Notes on a nanobody against dihydroorotase: what the interface rewards

The target is dihydroorotase from Polaribacter, and the sequence shown may be only one domain of it. The binder is a nanobody of 124 residues. Residues in both chains are numbered sequentially from the first one shown, so the nanobody numbers do not follow an antibody scheme. Structures and binding changes alike were computed, and no measurement has confirmed them.

Target sequence: MKSYLITVLIVLGSLSLNAQETKIEVKKGDIFEIVKPSGNNYKHINFPRKNIILKKGGVLTNQTVNGKEVIVTKVTKKNNGSTKIKVKPTDGTGFYKVIKSVSINFEEAIKSGEIRVKEDS

Starting nanobody: QVQLQESGGGLVQTGGSLRLSCKASGRIFNSFLMAWSRQAPGKQREFVASILWINDRGYYSGSVKGRFTVSRDNAKETVYLQMNDLKPEDSAVYYCAADSGGIDDDSDFLSYYWGRGTQVTVSS

Co-folded model of the target and the binder:
Amino acid sequence: MKSYLITVLIVLGSLSLNAQETKIEVKKGDIFEIVKPSGNNYKHINFPRKNIILKKGGVLTNQTVNGKEVIVTKVTKKNNGSTKIKVKPTDGTGFYKVIKSVSINFEEAIKSGEIRVKEDS
Amino acid sequence: QVQLQESGGGLVQTGGSLRLSCKASGRIFNSFLMAWSRQAPGKQREFVASILWINDRGYYSGSVKGRFTVSRDNAKETVYLQMNDLKPEDSAVYYCAADSGGIDDDSDFLSYYWGRGTQVTVSS
Repeated sequence: MKSYLITVLIVLGSLSLNAQETKIEVKKGDIFEIVKPSGNNYKHINFPRKNIILKKGGVLTNQTVNGKEVIVTKVTKKNNGSTKIKVKPTDGTGFYKVIKSVSINFEEAIKSGEIRVKEDS
Repeated sequence: QVQLQESGGGLVQTGGSLRLSCKASGRIFNSFLMAWSRQAPGKQREFVASILWINDRGYYSGSVKGRFTVSRDNAKETVYLQMNDLKPEDSAVYYCAADSGGIDDDSDFLSYYWGRGTQVTVSS
């Protein structure tokens, strides 16, 4: 896998450097940007179904999601080593105007380009 | 119960400054996010600035970035919006808002507490 899209962090532990593999670490408070999905729908961001969004008064345009800056509010490691995160927009707006928070399958979302690390400007 | 009380609005000349205050009572001050929004006549309410509990960092709309600063005073349970270099386009009713969820809230959908608003009028 060409996973070097994220800055490598060779870390901690003892002074002995053993950087055989780098992984993206995520923690509460980290900031990401939601990018455009590769198809009609986000595949690794677990939005509610479209009819539920509409019932709550939302809109289905990706313009209310694409480009949002989000902050990690919860990190859950699964048994298989994969990571699920929960995020909220930093501006207090809703995804599709009504969704407060959403879970993301972190490693797949980064790999697919659906989210990215927020760059300094 | 839960109360948000804005103050500090008024009439100011173009280029002037105002500081808005939002006093939050009870548990609302420790909301994940507190925000300022504004609504001008005939327009939709728009985001102005927010401050997040987790990192105490301010986030801004493009139209106010560099001119407005959000901050909070924990001892006074108050969030401020310092507005500098005011323009006629900044004239609006300014609302304080707080995310209704605490750290335990598992709700998927937006719910906000809103203040009653304070009028800001910038004359040319």

In the starting model, the nanobody met a lysine-rich face of the target, mostly through its third CDR loop. There, binder Asp99, Asp105 and Asp106 formed salt bridges with target lysines 86, 88 and 100. Binder Phe109 and Leu110 lay against a patch around target Lys56, Val98 and Ile99. From the first CDR loop, Phe32 rested on Thr73 and Lys88, and Leu33 on Gly92. From the second, the Ser50 side chain hydrogen-bonded to the backbone of Thr90, while Tyr59 covered Glu69 and Thr90. Each variant below is compared with the baseline, meaning the best-ranked design up to that point.

1. The first variant carried phenylalanine in place of Ile103 and proline in place of Asp108, both in the third CDR loop. Ile103 had made no lasting contact with the target, while the backbone of Asp108 was paired with that of target Lys100. For the target, the two mutations together were predicted to be highly favorable, and both were carried into the new baseline. Phe103 now lay against target Lys28 and Thr73, and its backbone hydrogen-bonded to Lys88. Pro108 kept the backbone pairing. The broad aromatic ring probably added useful contact, but the pair does not show how much each mutation gave.

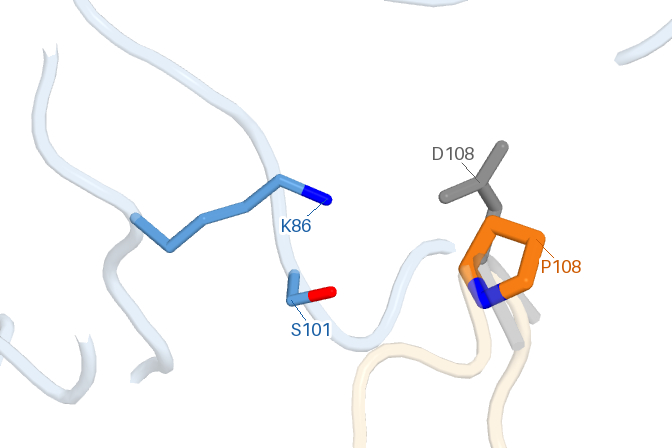
Proline in place of Asp108, with the old side chain in gray, the new one in orange, and target residues Lys86 and Ser101 in blue. These views use one predicted model apiece and draw its polar contacts as dashes; the text goes by what most predictions agree on, which may be fewer bonds.

2. The next variant had tryptophan in place of Phe109, which sat against target Ile52, Lys56, Val98 and Ile99. Due to this mutation, the interaction was predicted to be undermined, and the baseline stood. Yet Trp109 kept all four contacts and added Pro48, so the contacts do not explain the result. Perhaps the bulkier ring was a tight fit in these surroundings.

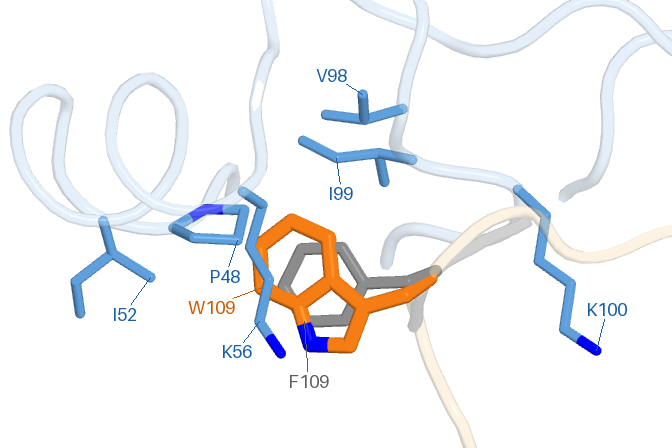
Tryptophan in place of Phe109, near target Pro48, Ile52, Lys56, Val98 and Ile99.

3. Two glutamines came next, in place of Asn55 and Phe103. Asn55 only grazed target Ile71, whereas Phe103 covered Lys28 and Thr73 and held Lys88 through its backbone. After these mutations, the binder was expected to hold on to the target more loosely than the baseline did, so neither was kept. The Gln55 side chain gained a hydrogen bond to the backbone of target Gly29, but Gln103 had no lasting contact. Losing the aromatic ring at 103 is a likely cause, though the two mutations were not separated.

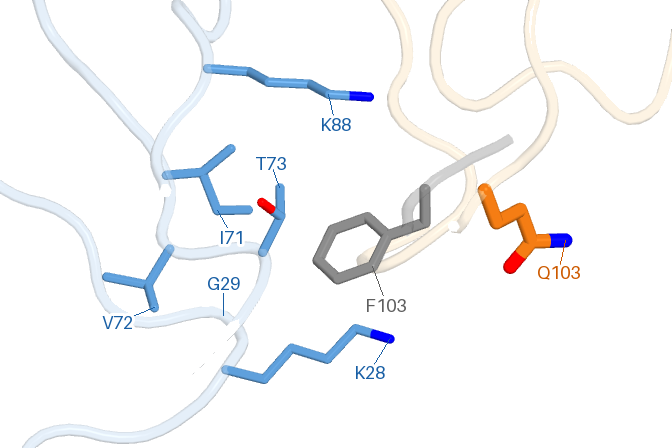
Glutamine in place of Phe103, near target Lys28, Ile71, Thr73 and Lys88.

4. This variant paired arginine in place of Ile54 with lysine in place of Arg57. Ile54 made slight contact with target Ile71, and Arg57 formed a salt bridge with Glu69. As for the status of the pair, predicted affinity was about the same as the baseline's, which was left unchanged. Arg54 just reached target Lys28 and Gly29, and Lys57 made only light contact with Asp120. The salt bridge from binder Asp106 to target Lys74 also disappeared. Contacts this light may matter little, although opposing effects could have cancelled.

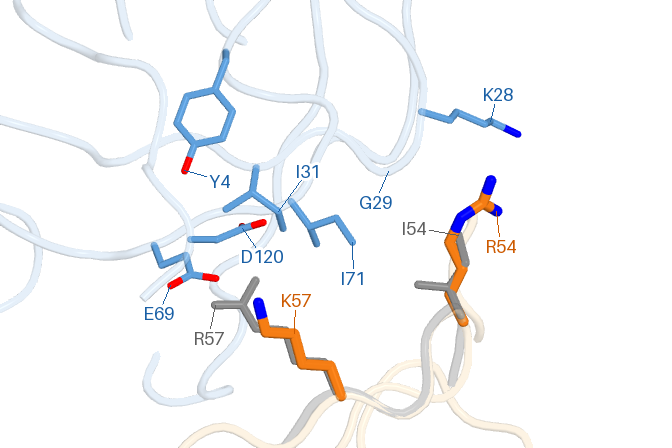
Arginine in place of Ile54 and lysine in place of Arg57, near target Lys28, Gly29, Glu69, Ile71 and Asp120.

5. Here tyrosine took the place of Phe109, the residue resting on target Ile52, Lys56, Val98 and Ile99. For the target, this mutation was predicted to be unfavorable, and phenylalanine stayed in the baseline. Tyr109 kept Lys56 and Ile99 but lost Ile52 and Val98. The added hydroxyl is polar, which probably suits this largely greasy patch poorly.

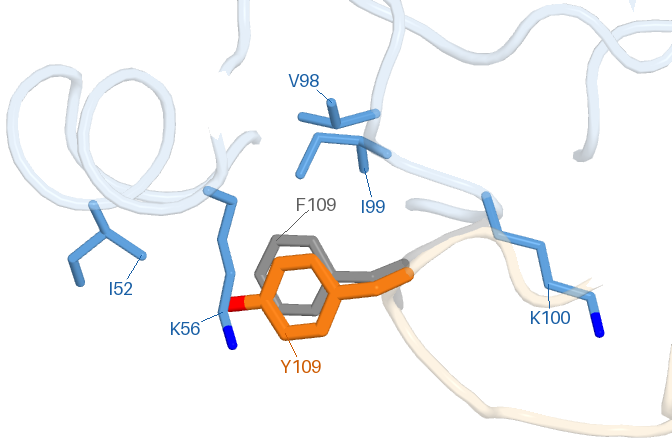
Tyrosine in place of Phe109, near target Ile52, Lys56, Val98 and Ile99.

6. The same tyrosine in place of Phe109 was then combined with glutamic acid in place of Asp99, which had a salt bridge with target Lys100. Due to the two mutations, the interaction was predicted to be undermined, and the baseline did not change. Glu99 bridged to Lys88 instead and lay along Lys100, while Tyr109 again lost Ile52 and Val98. Since tyrosine alone was also predicted to weaken binding, it could account for this result, leaving the effect of Glu99 unknown.

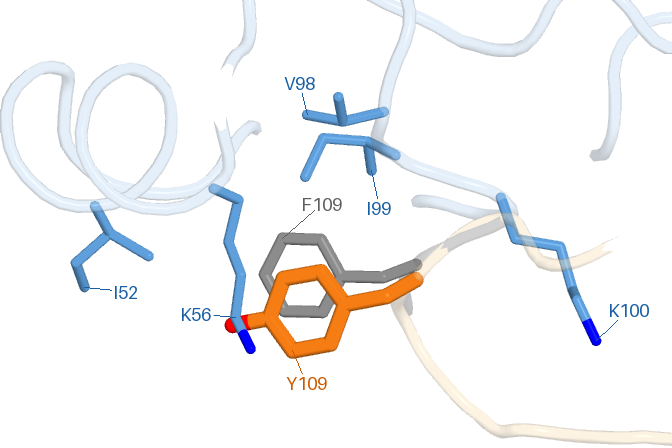
Tyrosine in place of Phe109, in the variant that also carries Glu99, near target Ile52, Lys56, Val98 and Ile99.

7. Leucine was placed at position 32 of the first CDR loop, in place of a phenylalanine that covered target Ile71 and Lys88. After this mutation, the binder was predicted to hold on to the target far more loosely than the baseline did, and Phe32 was retained. The model did not place the variant reliably, so its new contacts cannot be read. Leucine is smaller and has no aromatic ring, which probably left this spot poorly covered.

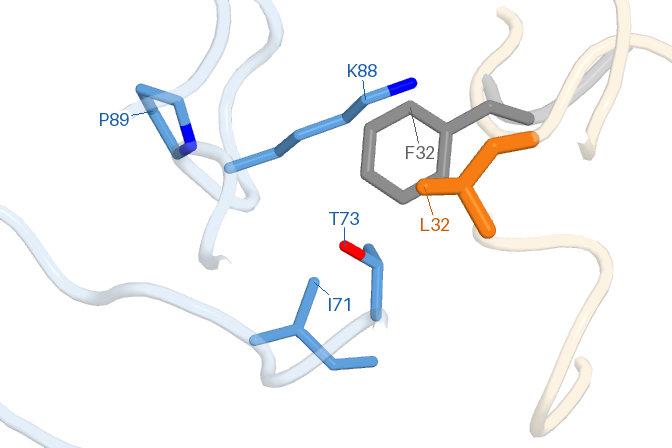
Leucine in place of Phe32, near target Ile71, Thr73, Lys88 and Pro89.

8. Tryptophan in place of Tyr112 was the next mutation. The tyrosine side chain hydrogen-bonded to the backbone of target Gly92 and rested against that residue. As for the status of this variant, predicted affinity was diminished versus the baseline, which kept its tyrosine. Trp112 preserved both contacts with Gly92, and the lost salt bridge between binder Asp106 and target Lys74 had also gone missing in the neutral fourth variant. The contacts therefore offer no clear explanation.

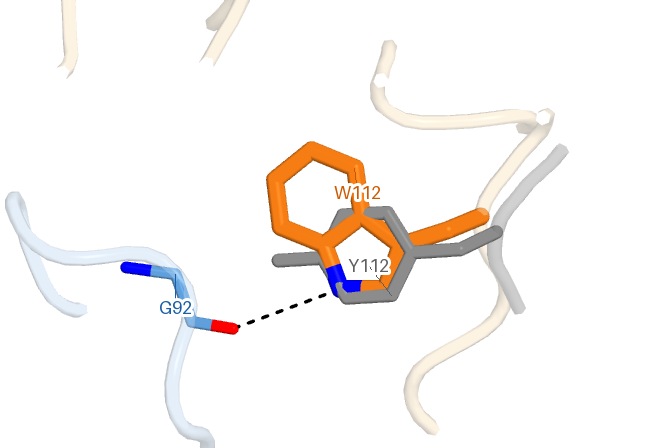
Tryptophan in place of Tyr112, near target Gly92.

9. Isoleucine then replaced Leu33, which lay against target Asp91 and Gly92. For the target, this mutation was predicted to be strongly unfavorable, so leucine remained. Ile33 touched Thr90 instead, and a new salt bridge between binder Asp99 and target Lys88 did not make up for the change. The two side chains are equally greasy and equal in size, so shape is the likelier issue: isoleucine branches closer to the backbone.

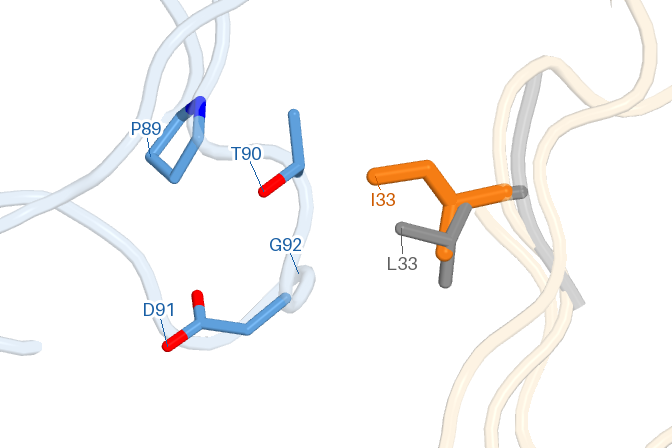
Isoleucine in place of Leu33, near target Thr90, Asp91 and Gly92.

10. This variant joined tryptophan in place of Phe109 to leucine in place of Tyr112. As before, Phe109 sat on target Ile52, Lys56, Val98 and Ile99, and Tyr112 held Gly92. Due to the two mutations, the interaction was predicted to be reinforced, and both entered the baseline. Trp109 kept its predecessor's contacts and added Pro48, while Leu112 gave up the hydrogen bond and only brushed Gly92. Trp109 alone had been predicted to weaken binding, so the smaller Leu112 may have made it easier to accommodate; leucine was not tested by itself.

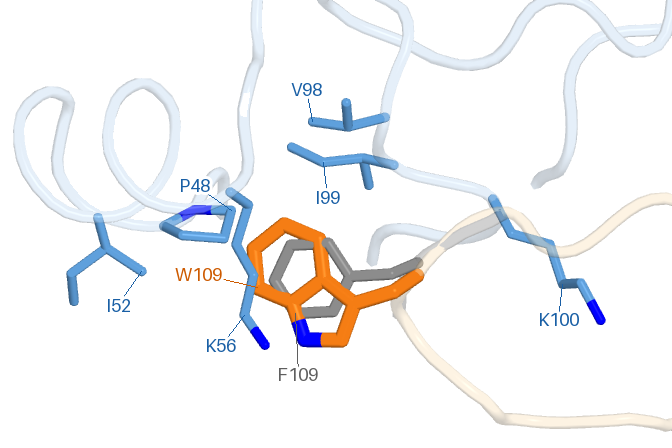
Tryptophan in place of Phe109, in the variant that also carries Leu112, near target Pro48, Ile52, Lys56, Val98 and Ile99.

11. Position 33 was revisited with glycine in place of Leu33, which still rested on target Asp91 and Gly92. After this mutation, the binder was predicted to hold on much more loosely than the baseline did, and leucine was kept. Gly33 made no lasting contact. Elsewhere, the backbone hydrogen bonds from binder Phe103 and Asp105 to target Lys88 were lost, as was the salt bridge from Asp104 to Lys28. Glycine has no side chain with which to fill the space, the probable root of the loss.

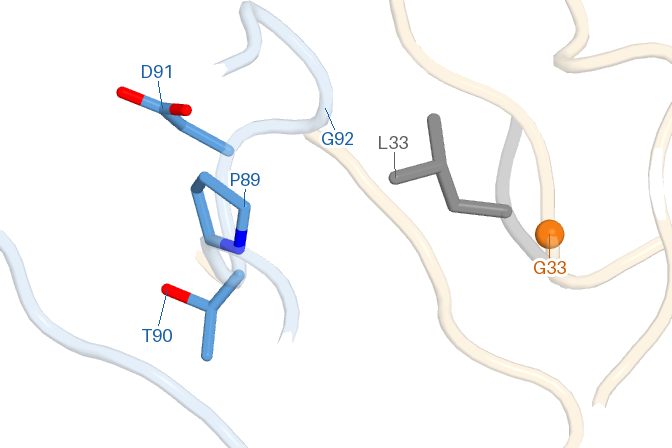
Glycine in place of Leu33, near target Thr90, Asp91 and Gly92.

12. Two acids were introduced in the second CDR loop: glutamic acid in place of Ser50 and aspartic acid in place of Asn55. The Ser50 side chain hydrogen-bonded to the backbone of target Thr90, and Asn55 skimmed Ile71. As for the status of the pair, predicted affinity was greatly diminished versus the baseline, which stayed as it was. No trustworthy placement emerged, so the new contacts are unknown. Glu50 would bring bulk and negative charge close to target Asp91, a plausible source of trouble, but the effect of Asp55 was not isolated.

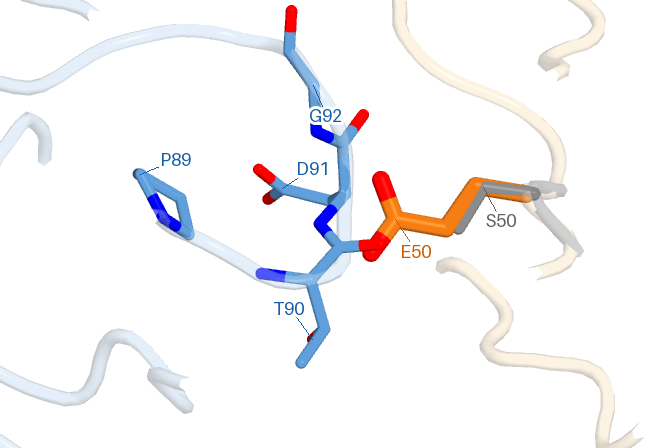
Glutamic acid in place of Ser50, with the variant laid onto the earlier design's pose, near target Thr90, Asp91 and Gly92.

13. Histidine was tried in place of Trp53, a second-loop residue with no lasting contact to the target. For the target, this mutation was predicted to be favorable, and histidine joined the baseline. His53 made no lasting contact either, so the interface does not explain the gain.

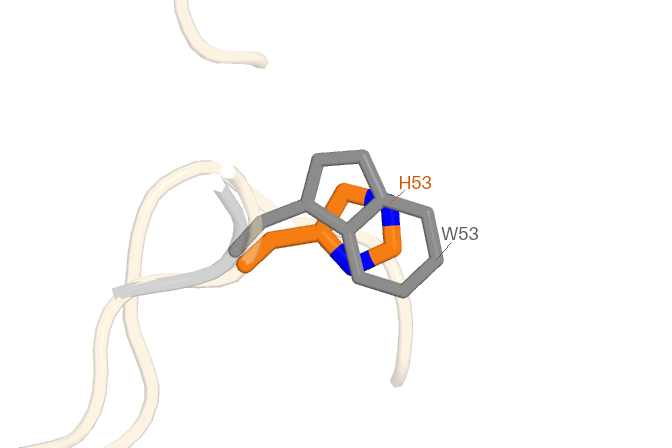
Histidine in place of Trp53, with no target residue close enough to be drawn.

14. Tyrosine was placed at position 50, in place of the serine that hydrogen-bonded to the backbone of target Thr90 and sat beside Asp91. Due to this mutation, the interaction was predicted to be severely undermined, and Ser50 was retained. The variant could not be placed with confidence, so any new contacts are uncertain. Tyrosine is much larger than serine and was probably too big for this position.

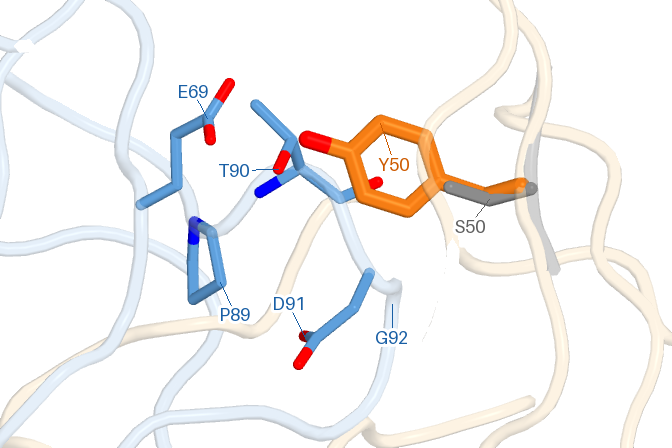
Tyrosine in place of Ser50, with the variant laid onto the earlier design's pose, near target Glu69, Thr90, Asp91 and Gly92.

15. The next mutation reversed a charge, with arginine in place of Asp106, the partner of target Lys74 in a salt bridge. After it, the binder was expected to hold on to the target more loosely than the baseline did, and the aspartic acid stayed. Arg106 made no lasting contact, and binder Phe103 lost its contacts with target Lys28, Ile71 and Thr73. A positive side chain facing a lysine-rich surface probably met repulsion.

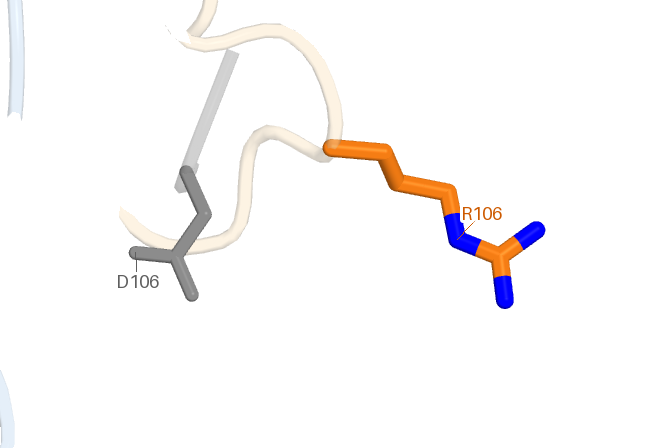
Arginine in place of Asp106, with the old binder laid onto the new pose and no target residue close enough to be drawn.

16. Serine in place of Asn55 was combined with tyrosine in place of Phe103. Asn55 made slight contact with target Ile71; Phe103 covered Lys28, Ile71 and Thr73, with its backbone bonded to Lys88. As for the status of the two mutations, predicted affinity was greatly diminished versus the baseline, and neither was adopted. Ser55 touched nothing lastingly. The Tyr103 side chain gained a hydrogen bond to the backbone of target Val72, but contact with Ile71 and the backbone bond to Lys88 were lost. The polar hydroxyl may have disturbed the fit at 103, though Ser55 could have contributed.

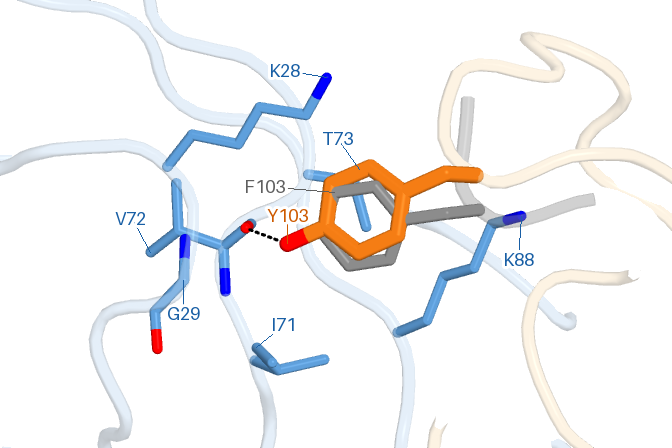
Tyrosine in place of Phe103, near target Lys28, Ile71, Val72, Thr73 and Lys88.

17. Leucine in place of Tyr59 was paired with arginine in place of Leu110. Tyr59 covered target Glu69 and Thr90, while Leu110 lay on Thr93, Val98 and Lys100 and paired with Val98 through its backbone. For the target, the two mutations together were predicted to be strongly unfavorable, and the baseline was unchanged. Leu59 lost Glu69. Arg110 kept its predecessor's contacts, and its side chain gained hydrogen bonds to the backbone of Gly92, Thr93 and Lys97. Even so, placing a positive charge among target lysines was probably costly, although the share due to Leu59 is unknown.

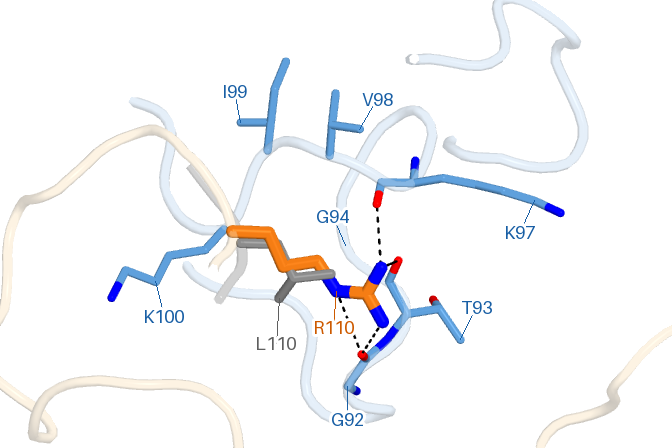
Arginine in place of Leu110, near target Gly92, Thr93, Lys97, Val98 and Lys100.

The overall best design was therefore the baseline set by histidine at position 53. It combined His53, Phe103, Pro108, Trp109 and Leu112, and its predicted binding was far better than that of the starting nanobody.

Final nanobody: QVQLQESGGGLVQTGGSLRLSCKASGRIFNSFLMAWSRQAPGKQREFVASILHINDRGYYSGSVKGRFTVSRDNAKETVYLQMNDLKPEDSAVYYCAADSGGFDDDSPWLSLYWGRGTQVTVSS

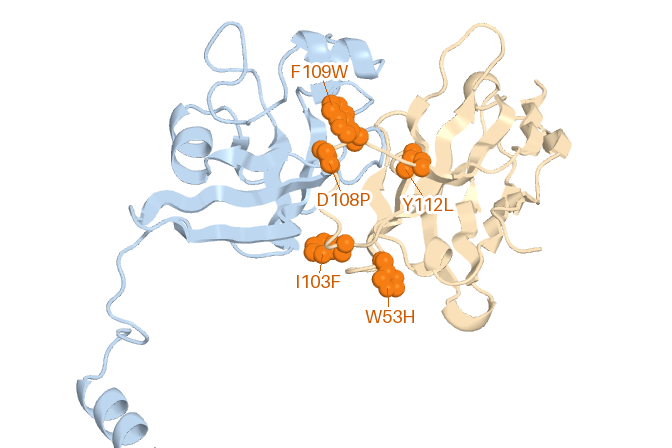
The whole final complex, with the target in pale blue, the binder in pale orange, and the side chains that differ from the start as orange spheres.

What does this target want from a binder? The predictions favor a snug, largely greasy core surrounded by acidic side chains. At binder position 32, they favor phenylalanine over leucine. At 33, they favor leucine over both isoleucine and glycine, so shape and size both seem to count. Position 50 is best left as a small serine: tyrosine was predicted to be very costly there, as was glutamic acid when paired with a change at 55.

In the third CDR loop, phenylalanine suits position 103. Glutamine and tyrosine both fared worse there, though always alongside a change at 55. Position 109 calls for a large aromatic side chain without a hydroxyl. Phenylalanine worked with Tyr112, while tryptophan was favored only in company with Leu112, so these two positions should be designed together. Leu110 also looks worth keeping, but arginine there was tested only with a change at 59.

The lysines on the target make acidic binder residues sensible and added positive charge risky. Asp106 was favored over arginine, even though its salt bridge could disappear without a predicted penalty. Positions 54 and 57 tolerated a joint change. Finally, His53 is a reminder that a predicted gain can come from a residue that does not touch the target, and that its cause may remain unknown.